Student: The target is a helix-turn-helix domain-containing protein from Listeria: MQTGERIKKRRKELGYNADYLANMLGVSRSTIFRYENGEIEKLPITILESLSSILKTSPAYLMGWIDENSEFINEVENLSNDEIQLISNYRKINERQKGEVNGMINAFLLDEKRSDFSDGQY

The starting minibinder is: SPLPDPRAELERILARLRRKLAALQAELRAREGRISPSAVRRYRTEIRDTRDLIIIARIEIAAQ

Predicted starting complex, target first:
Amino acid sequence: MQTGERIKKRRKELGYNADYLANMLGVSRSTIFRYENGEIEKLPITILESLSSILKTSPAYLMGWIDENSEFINEVENLSNDEIQLISNYRKINERQKGEVNGMINAFLLDEKRSDFSDGQY
Amino acid sequence: SPLPDPRAELERILARLRRKLAALQAELRAREGRISPSAVRRYRTEIRDTRDLIIIARIEIAAQ
Repeated sequence: MQTGERIKKRRKELGYNADYLANMLGVSRSTIFRYENGEIEKLPITILESLSSILKTSPAYLMGWIDENSEFINEVENLSNDEIQLISNYRKINERQKGEVNGMINAFLLDEKRSDFSDGQY
Repeated sequence: SPLPDPRAELERILARLRRKLAALQAELRAREGRISPSAVRRYRTEIRDTRDLIIIARIEIAAQ
């Protein structure tokens, strides 16, 4: 479920129409529809902060990082700068390229297992 | 330029979020034995949400 779909779902669950959410957020009604329809490539972080508060949910939920569980967040706080850059780069590539990257990672992990069984072949 | 540099704007937001996180953690530490469990949970939720926003900001800065 995309971020815009999650915003719309939470808005409707709370009984808010688009005008009400727009008023609380300080944007136009058309801006709310653009957020909900995914017509804005990236939500401004200050908007995401306000939306999560108004919609009584988490930024992680709205971003699609979790569905209904906050325990994953504790692991995310330990990301190194290299890991942040990897996530940023991964978001820039297409689905075929993501599949190739995941395939290389899986192959490396299998190779590492074989090295462990082979007792120090380096 | 009439518009701020997007990277500089993101770094200002990140700095604000880090100050907010530090303040929330300090307040919880000072009050934890003197406030209700529901108030502790509200602090922990806001700390969690602020940490998420920090990670999101770091990802966006890295994408610049």

Tutor: All structures and outcomes here come from computer prediction, not experiment.

Student: True or false: with I55T, the binder no longer binds the target as well as the starting design.

Tutor: False; predicted binding is about equal, so the parent stays. On binder helix 2, I55 rests against target W65, V76, L79 and I84. The smaller, polar threonine keeps only W65, so the other contacts seem dispensable here.

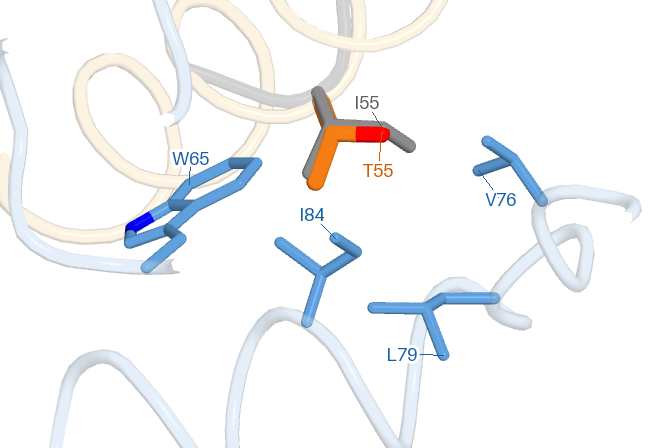
I55T beside target W65, V76, L79 and I84, with the old side chain gray, the new one orange and target residues blue. These views use one predicted model apiece and draw its polar contacts as dashes; the text follows the consensus of the predictions, so the two can differ.

Student: What does R48W+A57F+R58T do to the strength of the complex?

Tutor: It greatly weakens the modelled complex, leaving no reliable pose. All three sit on helix 2. In the parent, R48 meets target I73, A57 grazes target I45, and R58 hydrogen-bonds to target N81 and the L79 backbone. Added bulk or lost hydrogen bonds could be responsible.

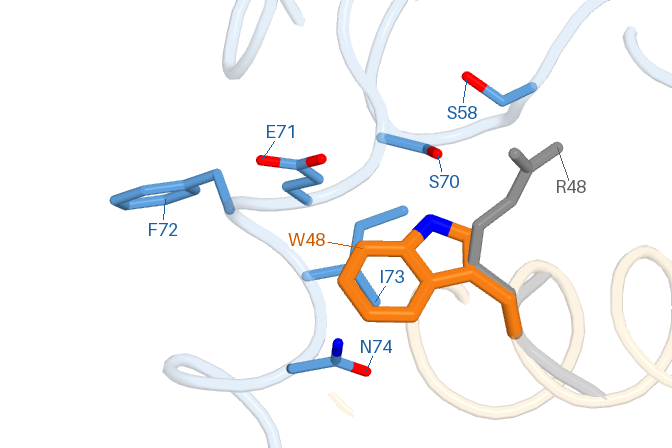
R48W, overlaid on the parent's pose, near target F72, I73 and N74.

Student: Is the K20A+L53Y variant a poorer binder than the parent?

Tutor: Yes, far poorer in prediction, with no dependable placement. Alanine cannot keep helix 1's salt bridge from K20 to target E49. Tyrosine may also crowd the spot where helix 2's L53 meets target L48, E49 and P59.

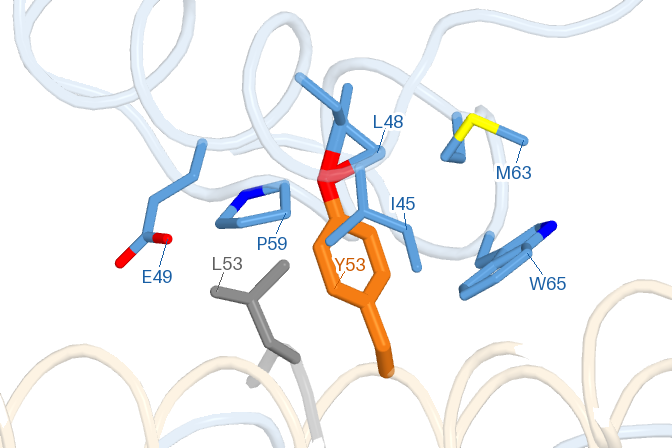
L53Y near target L48, E49 and P59.

Student: Gain, loss or no change from L53F?

Tutor: A predicted loss. Phenylalanine touches the same target residues as leucine, but binder K20 loses its salt bridge to target E49. The larger ring may disturb that pairing.

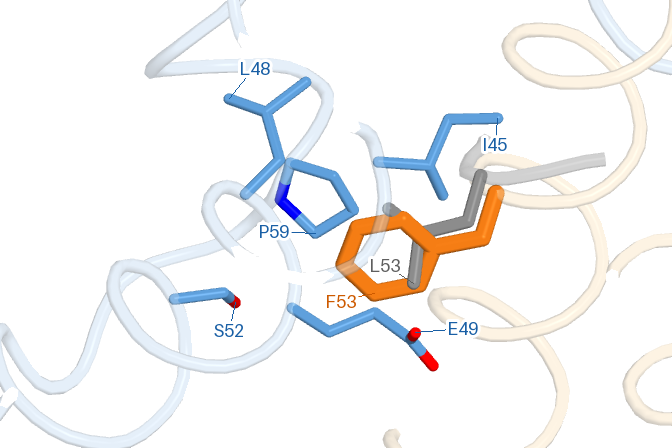
L53F beside target L48, E49 and P59.

Student: Predict the direction in which E60I shifts affinity.

Tutor: Sharply downward in the model, which finds no convincing pose. E60, on helix 2, lies against target I45. A branched hydrophobe may fit badly there, or the charge may matter, with target K42 nearby.

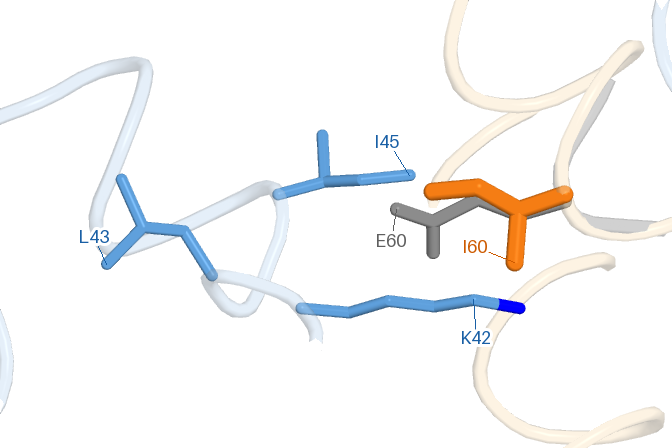
E60I, overlaid on the parent's pose, near target K42, L43 and I45.

Student: True or false: with D49N, the binder no longer binds as well as the parent.

Tutor: False; it is predicted to bind better and becomes the parent. This helix 2 position keeps target P59 and releases S58, while binder D52 gains contacts with target P59 and A60, including a backbone hydrogen bond. A neutral amide may be easier to bury than a charge.

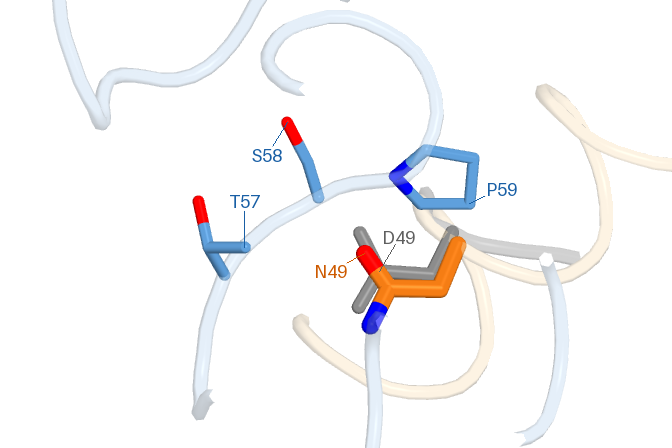
D49N beside target T57, S58 and P59.

Student: What does T45I+D52W do to the strength of the complex?

Tutor: It strengthens the predicted complex, and both helix 2 mutations carry forward. Binder position 45 has no steady contact either way. W52 gives up aspartate's hydrogen bond but extends beyond target P59 and A60 to W65, F72, I73 and V76. Covering that hydrophobic patch plausibly helps, though neither mutation appears alone.

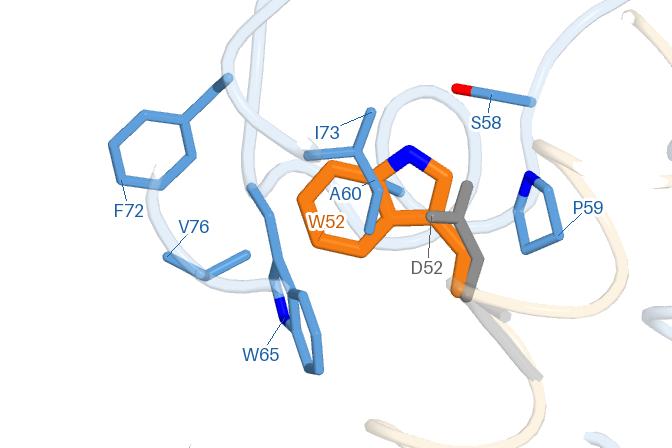
D52W against target P59, A60, W65, F72, I73 and V76.

Student: Is I56L+I59H+A63V a poorer binder than the parent?

Tutor: Yes, much poorer by prediction, and the pose moves. Along helix 2, position 56 keeps target W65 but loses I45 and P59. Position 59 leaves target W65, I84, I87 and S88, and position 63 loses its backbone hydrogen bonds to target S88 and K92. Polar histidine may suit that largely hydrophobic surface badly, but any of the three could contribute.

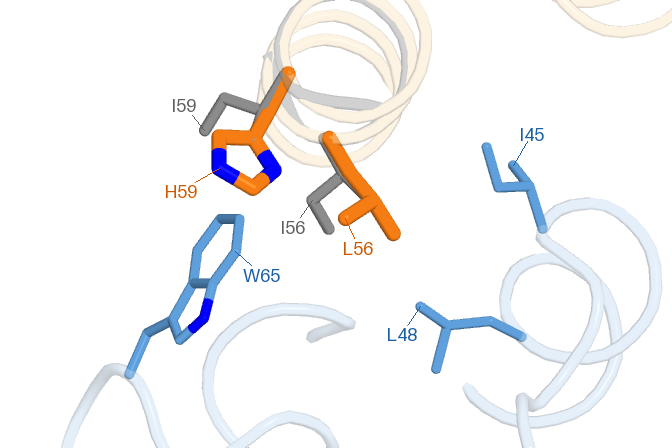
I56L and I59H, with the parent overlaid on the new pose, near target I45, L48 and W65.

Student: Gain, loss or no change from R34S+R51K+W52Q?

Tutor: No real predicted change, so the parent stays. Binder loop position 34 makes no steady contact. On helix 2, K51 keeps the salt bridge to target E77 but drops I73 and N74. Q52 covers less than tryptophan but hydrogen-bonds to the target A60 backbone, while binder I55 picks up target L79 and I84. These gains may offset the lost ring.

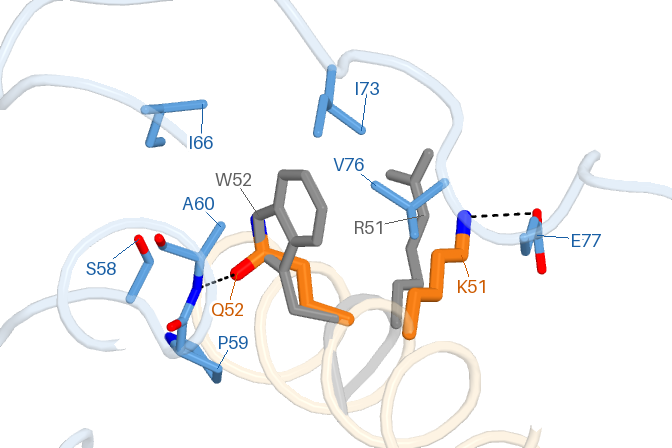
W52Q and R51K near target P59, A60, I73, V76 and E77.

Student: Which way does R58Y shift affinity?

Tutor: Downward; affinity likely drops. Arginine hydrogen-bonds to target N81 and the L79 backbone and leans on I84. Tyrosine holds no steady contact and the binder shifts, suggesting that arginine's long, hydrogen-donating side chain anchors it.

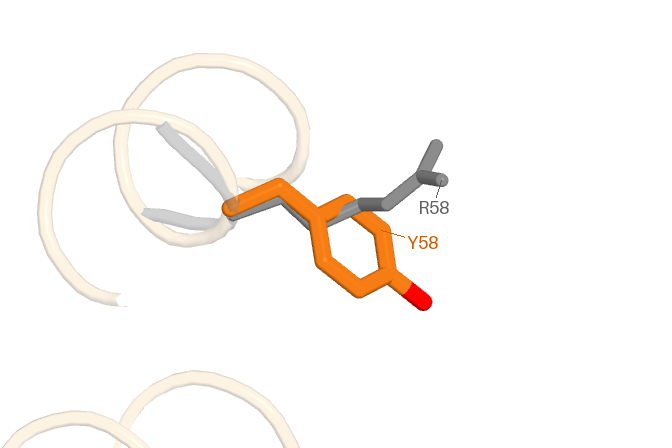
R58Y, with the parent overlaid on the new pose and no target residue close enough to draw.

Student: True or false: with L3N+E32K+R51K, the binder no longer binds as well as the parent.

Tutor: False; predicted binding improves, making this the parent. Binder loop positions 3 and 32 have no steady target contact. K51 trades target I73, N74 and the E77 salt bridge for V76. Binder R44 gains target I73, and R58 adds a hydrogen bond to target N78. Other contacts disappear, so the cause is unclear.

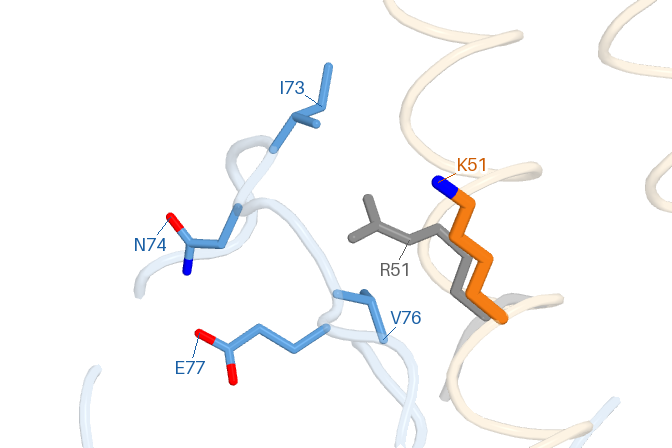
R51K near target I73, N74, V76 and E77.

Student: What does L17N+I56Y do to the strength of the complex?

Tutor: It weakens it severely in the model. Position 17, on helix 1, only brushes the target either way. Y56 keeps target I45, swaps W65 for L48 and hydrogen-bonds to the L43 backbone, while binder R58 loses target N78. Tyrosine may be too large, or asparagine may unsettle the binder's helices.

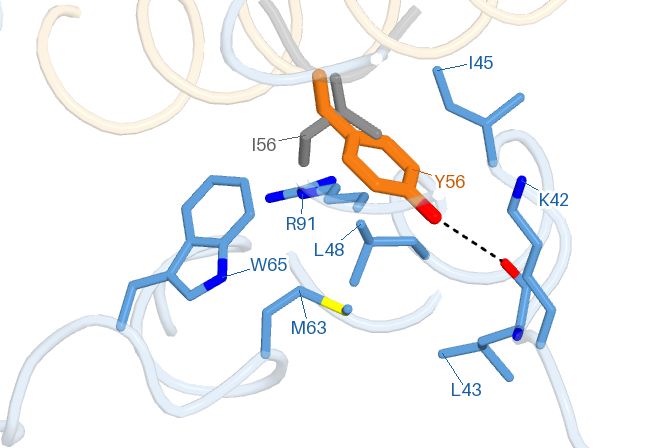
I56Y among target L43, I45, L48 and W65.

Student: Is L17K+R44L+K51F a poorer binder than the parent?

Tutor: Yes, far poorer as computed. K17 forms a salt bridge to target E49, but binder R16 loses its own. On helix 2, L44 nearly lets go of target I73, while F51 extends from target V76 to E77 and N78. The new contacts apparently do not compensate; losing L17 may also cost internal packing.

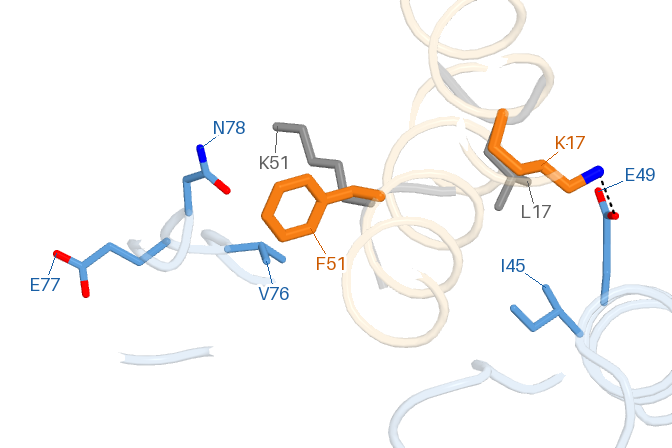
K51F and L17K near target E49, V76, E77 and N78.

Student: Gain, loss or no change from A57T?

Tutor: No notable predicted change; the parent stays. Both side chains only graze target I45. Binder I56 and E60 exchange their contacts with it for target L48 and a K42 salt bridge, respectively, perhaps an even trade.

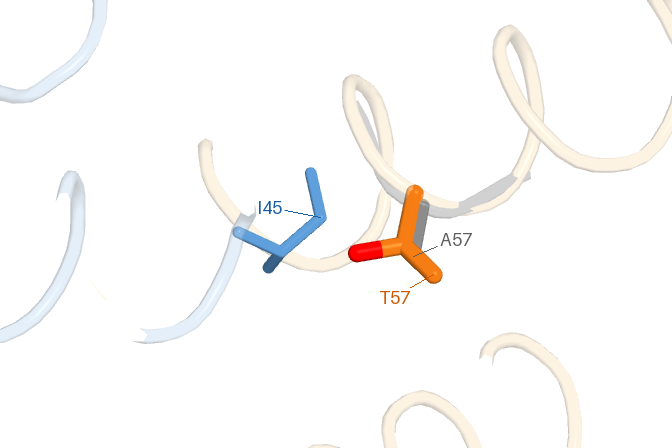
A57T near target I45.

Student: Predict the direction in which R41Y+N49Q+E60P shifts affinity.

Tutor: Steeply downward, with no trustworthy predicted pose. In the parent's helix 2, R41 skims target E71 and I73, N49 hydrogen-bonds to the target T57 backbone, and E60 touches target K42 and I45. Helix-breaking proline is a natural suspect, though not isolated.

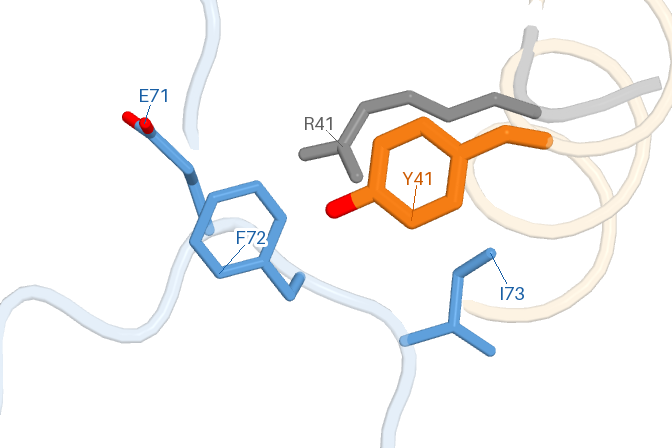
R41Y, overlaid on the parent's pose, near target E71, F72 and I73.

Student: True or false: with L10M+R58L+E60S, the binder no longer binds as well as the parent.

Tutor: True; it is predicted to bind far less well, in a shifted pose. M10, on helix 1, makes fuller contact with target I45, but S60 scarcely reaches it. L58 touches target S88 instead of hydrogen-bonding to N78, L79 and N81. That fits the earlier losses at binder positions 58 and 60, without separating their effects.

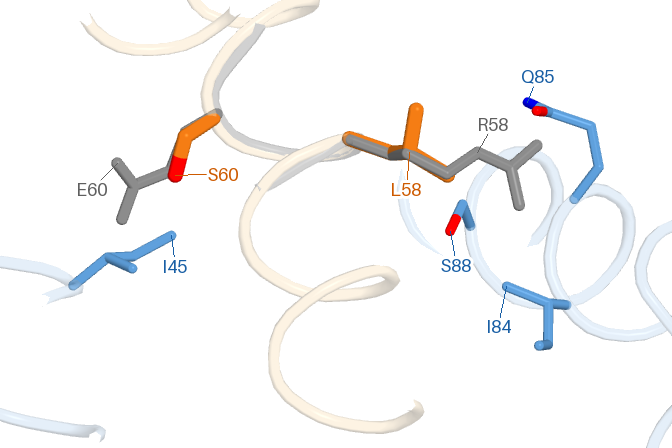
R58L and E60S, with the parent overlaid on the new pose, near target I45, I84, Q85 and S88.

Student: Which design comes out best?

Tutor: The one carrying L3N+E32K+T45I+D49N+R51K+D52W, with a confidently modelled interface and far better predicted binding than the start: SPNPDPRAELERILARLRRKLAALQAELRARKGRISPSAVRRYRIEIRNTKWLIIIARIEIAAQ

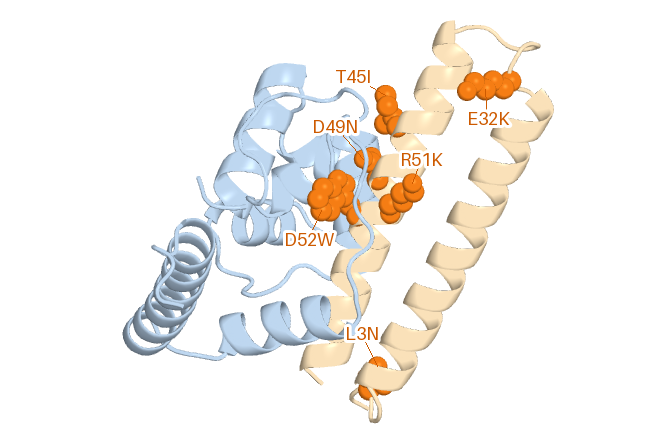
The final complex, with the target pale blue, the binder pale orange and side chains that differ from the start as orange spheres.

Student: What does this target want from a binder?

Tutor: The predictions favor a helix with aliphatic L53, I56 and I59 covering target I45, L48, P59, W65, I84 and I87. Around these, they favor neutral N49 by target T57 and P59, R58 hydrogen-bonding to target N78, L79 and N81, and E60 beside target K42 and I45. From helix 1, R16 and K20 pair with target E49.

Binder W52 covers the patch around target A60, W65 and V76, though glutamine ties in one combination. Positions 55 and 57 tolerate threonine, and the salt bridge to target E77 appears optional.

The predictions argue against aromatics at binder position 53 and against replacing R58 or E60. Rings at 56 or 59 and polar residues at 17 also look risky, though that evidence comes only from combined mutations.